Biochemist: An isoleucine stands at the centre of this site, on a helix it shares with arginine and lysine side chains. The target is a STAS/SEC14 domain-containing protein from unclassified candidate division Zixibacteria.

Its sequence is: MSFSMNFTIDADQERRVIFSKIYGIWKEETAHEYHDEFMKVVQPLLTEKWVKLINLLNWKTSYPEMVAVIGEHINWCHTHNAVYSIYVVDNPITRNQLKRMIAHSDYPEECKIFASVSEADRFLKEKGF

The starting minibinder, of 93 residues, is: NSYFFYLASGLSPQELNARFTGAVVKLIYRLYKENPDDPKIKAFFAQFDEEDMEAFMKYKKKYEGENLEELFSQEEIEAEVEEYLSQAYLEAQ

Modelled complex:
Amino acid sequence: MSFSMNFTIDADQERRVIFSKIYGIWKEETAHEYHDEFMKVVQPLLTEKWVKLINLLNWKTSYPEMVAVIGEHINWCHTHNAVYSIYVVDNPITRNQLKRMIAHSDYPEECKIFASVSEADRFLKEKGF
Amino acid sequence: NSYFFYLASGLSPQELNARFTGAVVKLIYRLYKENPDDPKIKAFFAQFDEEDMEAFMKYKKKYEGENLEELFSQEEIEAEVEEYLSQAYLEAQ
């Protein structure tokens, strides 16, 4: 399910995890499209606690216009029962940009960054997801 | 630019992306050494805390022995660097 061909969003209903892969260079409009699609996919999970695992290994941000949009997305998730926002990134420039996007949100403590998908998934499993 | 992850050398997209990042990081560091007072360079590194700087230097070092210029055009690397430096500068305004 990628409307813009810049992302995938898949729900694991049993685990209550949203898995997402993000690709390429994003414009502000791409971030809005992502949020809209994310809201549709997550709908069945909103009544109870859920988490997201976002793979950013192939992503390049279009910064700074993205900071507010991504921060608002994070706020939406955590005001709608998200417990953790988990990100996978190893590019030091993208990592720094992501940290500033997270800092723009009201939920920085709920956001965790890992260098690999396996470490990120292990964290979620240890927390009961 | 979008096809270099895909068409080069037998490396996976992740391996190509990591090496392109390495080339970008190496050029940014060279520009810093050559032009430490450049406002864009200053703005770029002003965003970095100690952990960020450690990650940056690790990446610079990781691919030091590889001939990354054979994988990517200098023009592509320079464009990416200019984008990063310009975005940091605009944010500092």

Structural biologist: Every structure and binding outcome we discuss is predicted by a model, not measured.

Biochemist: The first trial changes binder Asp52 to Tyr, Phe56 to Tyr, Glu83 to Ile and Glu91 to Lys. Asp52 engages target Arg95, Asn96 and Lys99, Glu91 engages Tyr63 and Arg100, and Phe56 and Glu83 graze Pro92 and Lys60 respectively. Does this favour binding or disfavour it?

Structural biologist: The prediction disfavours it, so we keep the starting design. No reliable pose emerges. Removing acids opposite a basic helix may hurt, but no single mutation can be blamed.

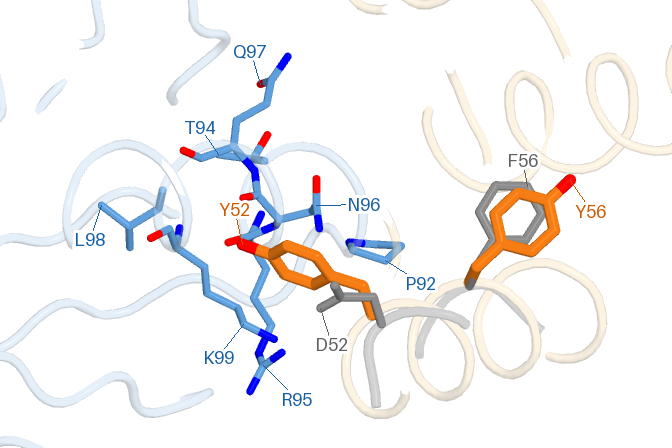
Asp52 to Tyr and Phe56 to Tyr, overlaid on the earlier pose near target Pro92, Arg95, Asn96 and Lys99, with old side chains gray, new ones orange and target residues blue. Throughout, dashed lines are the polar contacts of just the one model drawn; some don't hold up in repeat predictions, and the text doesn't count them.

Biochemist: Take Thr21 to Gly, Gln47 to Leu, Ala55 to Asn and Gln87 to Phe. On the target, Thr21 hydrogen-bonds to Asn91, Gln47 meets Asn96 and Arg100, Ala55 grazes Pro92, and Gln87 lies against Tyr63 and Pro64, bonding to the former's backbone. Is this likely to hurt?

Structural biologist: No, predicted binding stays about the same, so none is kept. Phe87 and Leu47 still pack, but the hydrogen bonds go, and Gly21 and Asn55 make only glancing contact. Gains and losses may cancel.

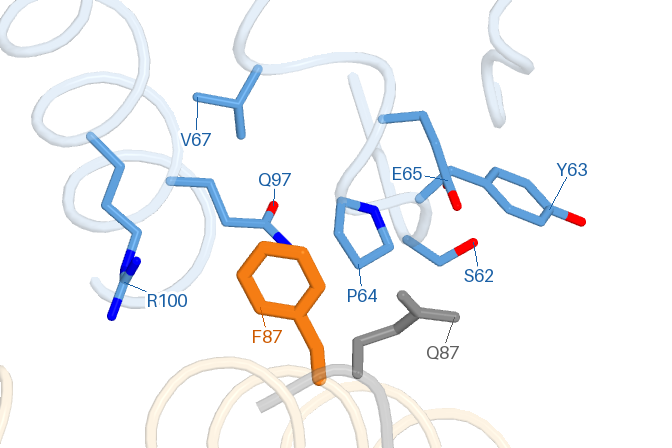
Gln87 to Phe, near target Tyr63 and Pro64.

Biochemist: How does Gln87 to Tyr alone, at that Tyr63 and Pro64 patch, change binding?

Structural biologist: It boosts predicted binding and becomes the running best. Tyr87 covers target Ser62, Tyr63, Pro64 and Gln97, and this broader packing probably outweighs the lost backbone hydrogen bond.

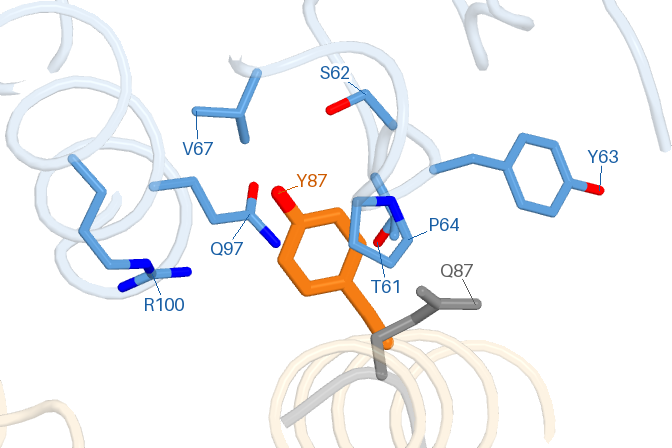
Gln87 to Tyr, near target Ser62, Tyr63, Pro64 and Gln97.

Biochemist: Glu83 now just brushes target Ile25. Would Glu83 to Leu be preferred over the running best?

Structural biologist: Yes, it is predicted to bind better and is carried forward. Leu83 rests on target Ile25 and Thr61, which plausibly suit a nonpolar side chain better than a carboxylate.

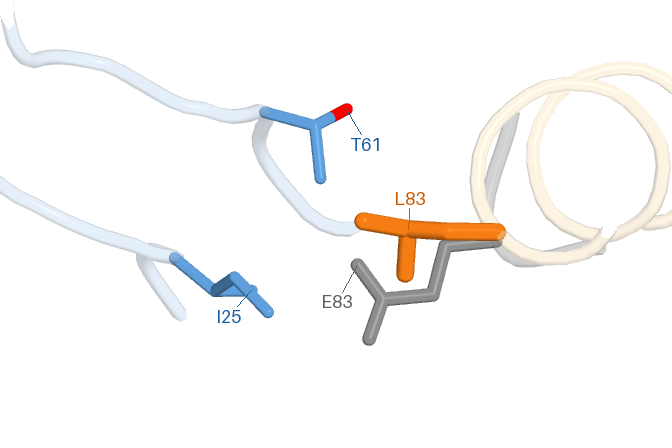
Glu83 to Leu, beside target Ile25 and Thr61.

Biochemist: Consider Ser12 to Thr, Pro13 to Glu, Gln14 to Glu and Glu80 to Gln. Only Glu80 has a steady contact, a salt bridge to target Lys60. Might this variant bind more poorly?

Structural biologist: No, better binding is expected, and all four stay. Glu13 reaches target Asn58 and Glu14 reaches Leu57, while Gln80 only skims Ile25, Lys60 and Thr61. New packing from the binder's second helix may repay the lost bridge, though the credit cannot be divided.

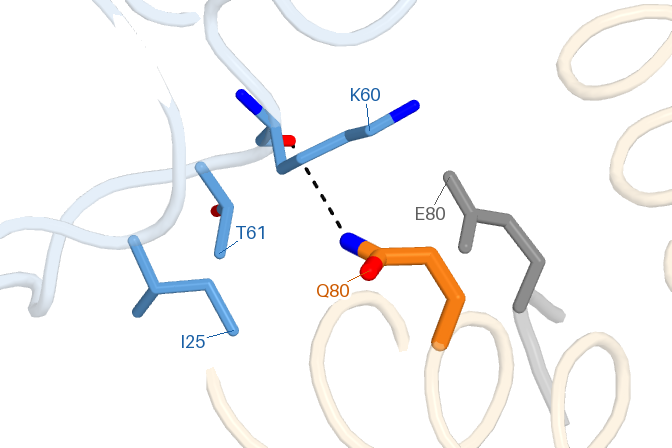
Glu80 to Gln, near target Ile25, Lys60 and Thr61.

Biochemist: Glu91 touches target Pro64 and pairs with Arg100. Does the Glu91 to Lys variant bind less or more avidly?

Structural biologist: About equally in the model, and it is not adopted. Lys91 still touches Pro64, with its positive charge near Arg100. Tolerating that reversal suggests the salt bridge contributes little.

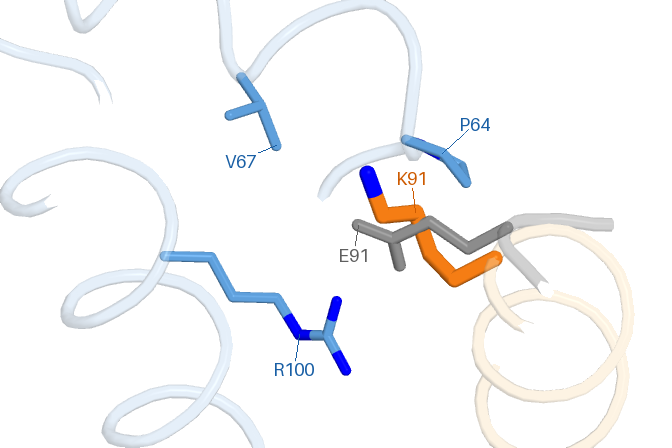
Glu91 to Lys, near target Pro64, Val67 and Arg100.

Biochemist: Phe4, in the binder's first helix, has no lasting target contact. Does Phe4 to Gln favour binding or disfavour it?

Structural biologist: Neither, by the prediction, so Phe4 stays. Gln4 makes no steady contact either, presumably because it lies away from the interface.

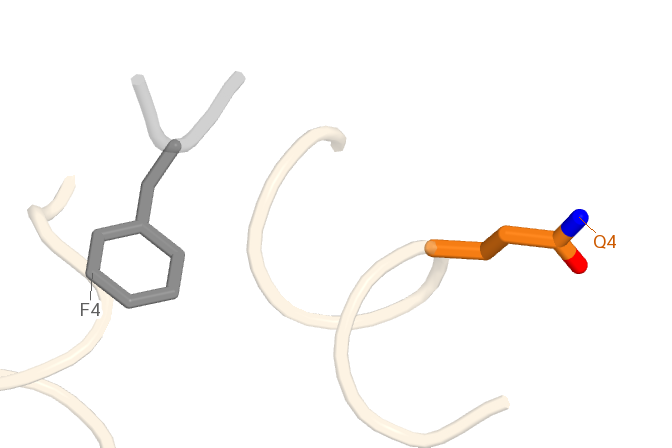
Phe4 to Gln, with the old binder overlaid on the new pose and no target residue close enough to draw.

Biochemist: Next come Phe4 to Ala, Phe20 to Trp, Gln47 to Ile and Glu51 to Arg. Phe20 grazes target Lys60, Gln47 meets Asn96 and Arg100, and Glu51 bridges to Arg95 and Lys99. Is this likely to hurt?

Structural biologist: Yes, predicted binding is far worse, and the set is dropped. The pose shifts, with Trp20 on target Ile25 and Lys60, Ile47 on Asn96 and Arg100, and Arg51 near Arg95. Binder Phe44 and Phe48 leave the central target isoleucine, Ile93. Charge repulsion and added bulk could both contribute.

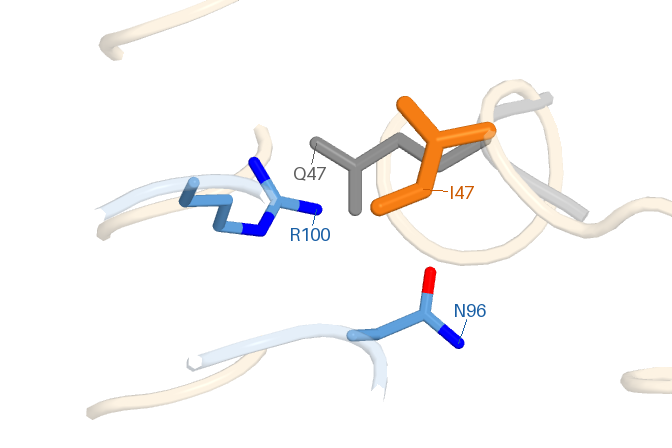
Gln47 to Ile, near target Asn96 and Arg100, with the old binder overlaid on the new pose.

Biochemist: Another trial combines Phe48 to Tyr, Asp52 to Thr, Gln80 to Asn and Tyr87 to Leu. Phe48 sits on target Ile93 and Asn96, Asp52 engages Arg95, Asn96 and Lys99, Gln80 skims the Lys60 area, and Tyr87 spans Thr61 to Pro64. How does binding change?

Structural biologist: It erodes in the model, so the running best stands. Tyr48 retains only Asn96, Thr52 and Asn80 scarcely reach the target, and Leu87 covers just Thr61 and Tyr63. Lost salt bridges and thinner packing probably share the blame.

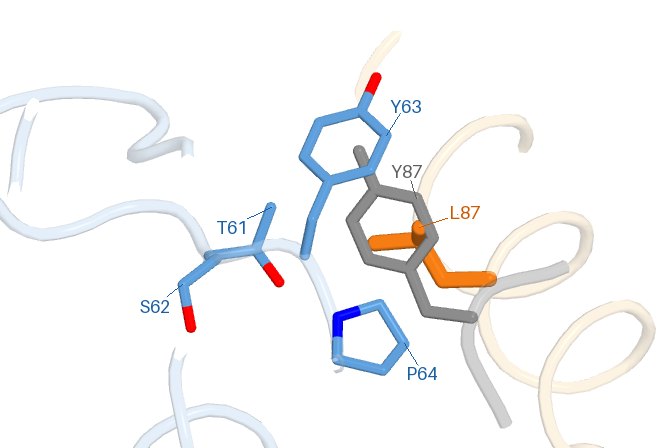
Tyr87 to Leu, near target Thr61, Ser62, Tyr63 and Pro64.

Biochemist: Tyr84 nestles against target Lys60, Thr61 and Ile93, hydrogen-bonding to Asn91 and the Lys60 backbone. Would Tyr84 to Ile be preferred?

Structural biologist: No, the running best is predicted to bind far better. Ile84 keeps only the Ile93 contact. It apparently lacks the ring's reach and the hydroxyl needed to link the two target loops.

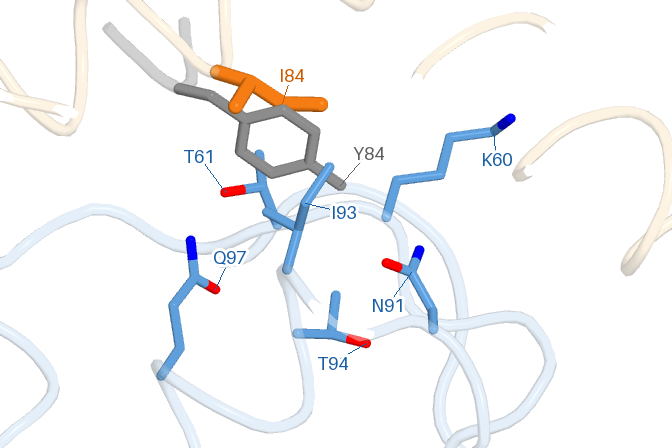
Tyr84 to Ile, among target Lys60, Thr61, Asn91 and Ile93.

Biochemist: Might Phe48 to Tyr alone, in the binder loop over target Ile93 and Asn96, give poorer binding?

Structural biologist: Yes, poorer binding is expected, so Phe48 stays. Tyr48 keeps both contacts, but binder Asp49 loses its bridge to target Lys99, Glu51 its bridge to Arg95, and Asp52 its hydrogen bond to Asn96. Accommodating the hydroxyl may disturb this polar network.

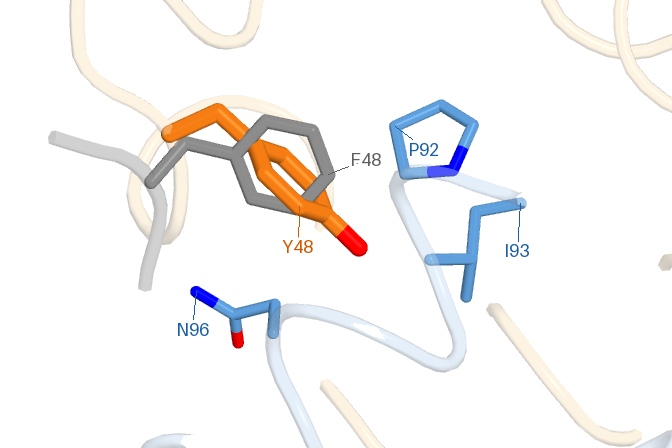
Phe48 to Tyr, near target Pro92, Ile93 and Asn96.

Biochemist: Now Thr21 to Asn, Gln47 to Tyr, Phe48 to Thr and Asp52 to Leu. Thr21 bonds to target Asn91, and the others line the target helix from Ile93 to Arg100. Does this variant bind less or more avidly?

Structural biologist: Far less avidly, by the prediction, and it is discarded. There is no dependable pose to read contacts from. Losing the loop's aromatic ring along with its polar neighbours is one possible cause.

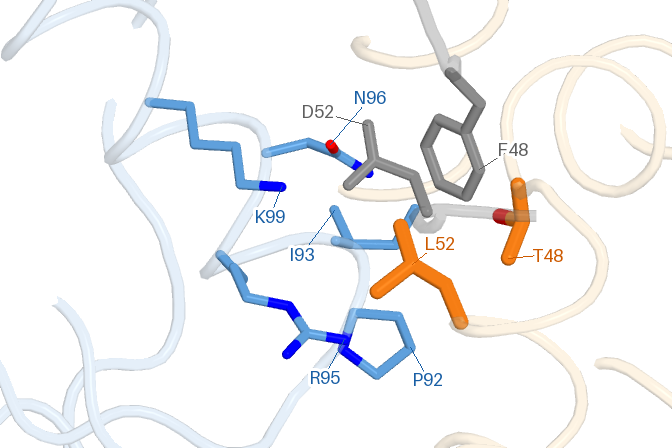
Asp52 to Leu and Phe48 to Thr, with target Ile93, Arg95, Asn96 and Lys99.

Biochemist: Asn17 hydrogen-bonds to target Asn58, as Thr21 does to Asn91. Does Asn17 to Tyr with Thr21 to Ile favour binding or disfavour it?

Structural biologist: The model disfavours the pair, so neither is kept. Tyr17 bonds to the target's Trp59 backbone and leans on Lys60, while Ile21 touches Asn91 without a hydrogen bond. Those target asparagines may prefer small polar partners.

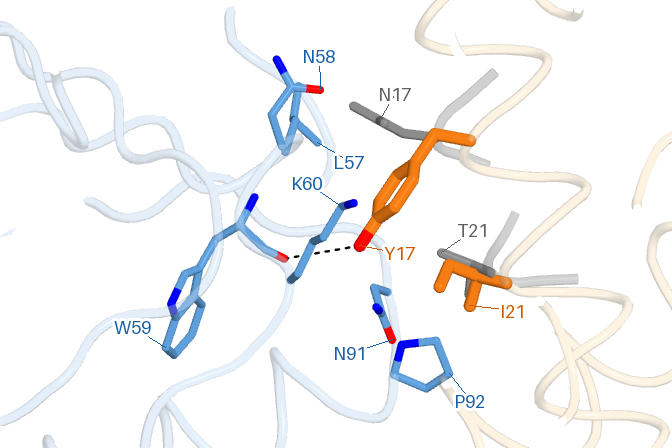
Asn17 to Tyr and Thr21 to Ile, near target Asn58, Trp59, Lys60 and Asn91.

Biochemist: Binder Lys33 has no steady contact, while Tyr59 lies on target Asp90 and Pro92, hydrogen-bonding to the former. Is Lys33 to Glu with Tyr59 to Phe likely to hurt?

Structural biologist: No, the computed interaction stays about the same, and the running best holds. Glu33 finds no partner, and Phe59 preserves the packing, so the hydroxyl looks dispensable here.

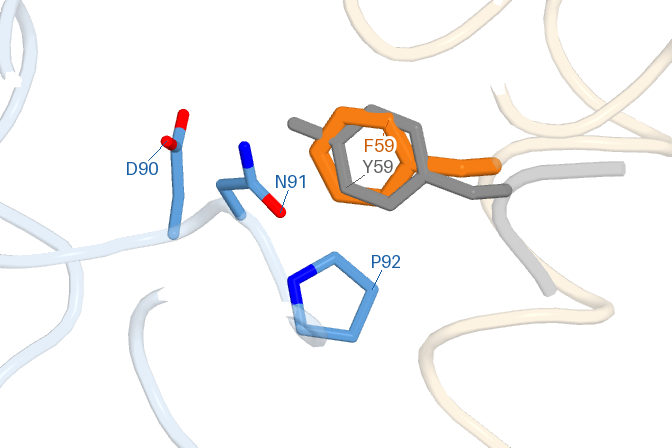
Tyr59 to Phe, near target Asp90, Asn91 and Pro92.

Biochemist: Asp52 bridges to target Arg95 and Lys99 and hydrogen-bonds to Asn96. How does Asp52 to Ser change binding?

Structural biologist: It leaves predicted binding much as it is, and Asp52 stays. Ser52 gives up the bridges but still bonds to Asn96. That bond may matter more, with neighbouring binder acids supplying the charge.

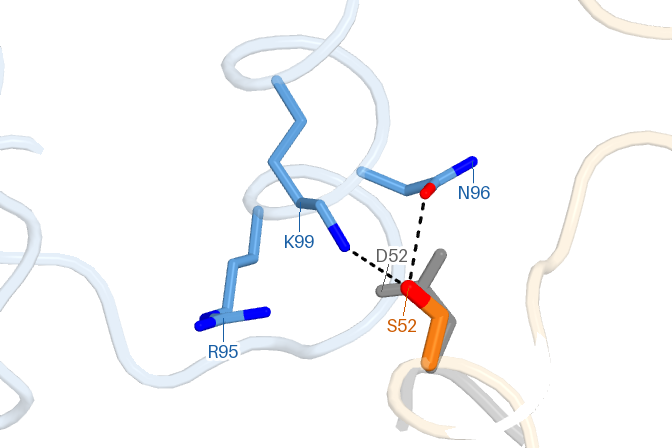
Asp52 to Ser, near target Arg95, Asn96 and Lys99.

Biochemist: Ala55, a turn further along the binder's fourth helix, only grazes target Pro92. Would Ala55 to Asp be preferred?

Structural biologist: Yes, it is modelled to bind better and becomes the running best. Asp55 presses against Pro92 and takes over binder Glu51's salt bridge to target Arg95. An acid seems well placed here, combining packing with charge pairing.

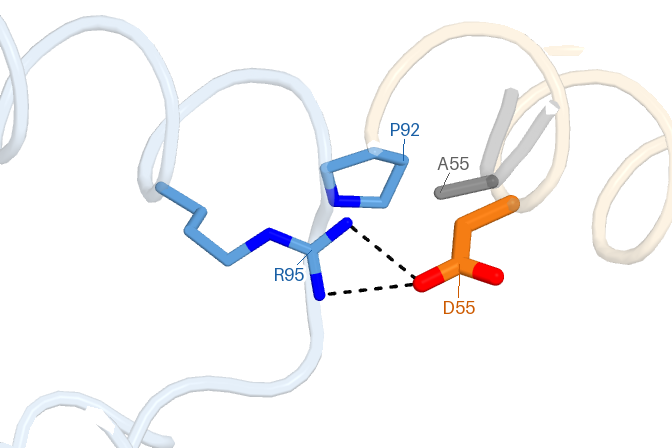
Ala55 to Asp, beside target Pro92 and Arg95.

Biochemist: Glu13 hydrogen-bonds to target Asn58, and Glu91 touches Pro64 and pairs with Arg100. Might Glu13 to Met with Glu91 to Ala bind more poorly?

Structural biologist: No, better binding is predicted, and both are kept. Met13 lies across target Tyr23 and Asn58, Ala91 retains Pro64, and binder Tyr87 now reaches Arg100. Added packing probably helps, but neither mutation is isolated.

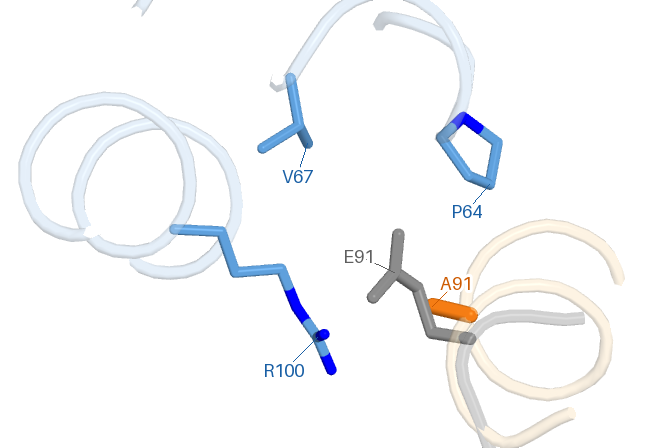
Glu91 to Ala, near target Pro64, Val67 and Arg100.

Biochemist: Take Met13 to Pro, Glu14 to Gln, Thr21 to Ala and Tyr87 to Phe. Met13 covers target Tyr23 and Asn58, Glu14 touches Leu57, Thr21 bonds to Asn91, and Tyr87 spans Ser62 to Pro64 plus Gln97 and Arg100. Is binding less or more avid?

Structural biologist: Far less avid in the prediction, so none is adopted. Gln14 keeps Leu57, but Pro13 hardly reaches Asn58, Ala21 loses the hydrogen bond, and Phe87 lets go of Gln97 and Arg100. These losses may add up.

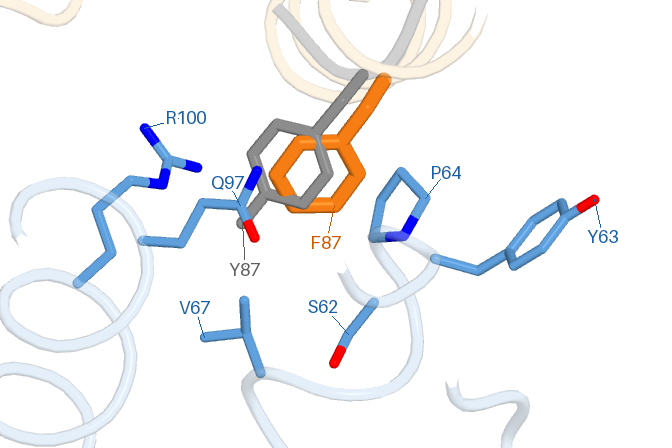
Tyr87 to Phe, near target Tyr63, Pro64, Gln97 and Arg100.

Biochemist: Which design is best overall?

Structural biologist: The one carrying Thr12, Met13, Glu14, Asp55, Gln80, Leu83, Tyr87 and Ala91. It is predicted to bind far better than the start, with a confidently modelled interface.

Its sequence is: NSYFFYLASGLTMEELNARFTGAVVKLIYRLYKENPDDPKIKAFFAQFDEEDMEDFMKYKKKYEGENLEELFSQEEIEAQVELYLSYAYLAAQ

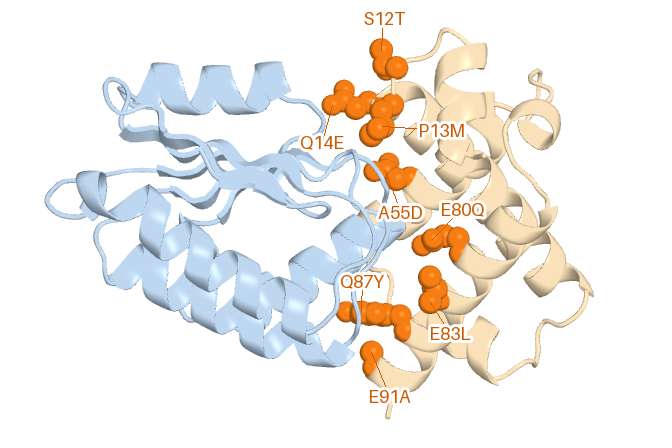
The final complex, with the target pale blue, the binder pale orange and side chains that differ from the start as orange spheres.

Biochemist: So what does this target want from a binder?

Structural biologist: The predictions favour aromatic rings around target Ile93, supplied by binder Phe44, Phe48 and Tyr84, the last also hydrogen-bonding to Asn91 and the Lys60 backbone. They favour nonpolar Leu83 against target Ile25, and Tyr87 across the Tyr63 loop. Facing target Arg95 and Lys99, they favour an acidic patch including Asp55, although Ser can replace Asp52. Small polar residues at binder positions 17 and 21, and Met at 13, have support only from combined mutations. Binder position 4 and the charge at 91 seem to matter little.

They argue against replacing Tyr84 with Ile or adding a hydroxyl to Phe48. Less certainly, they warn against positive charge opposite target Arg95, bulky or branched residues at binder position 52, and trimming Tyr87.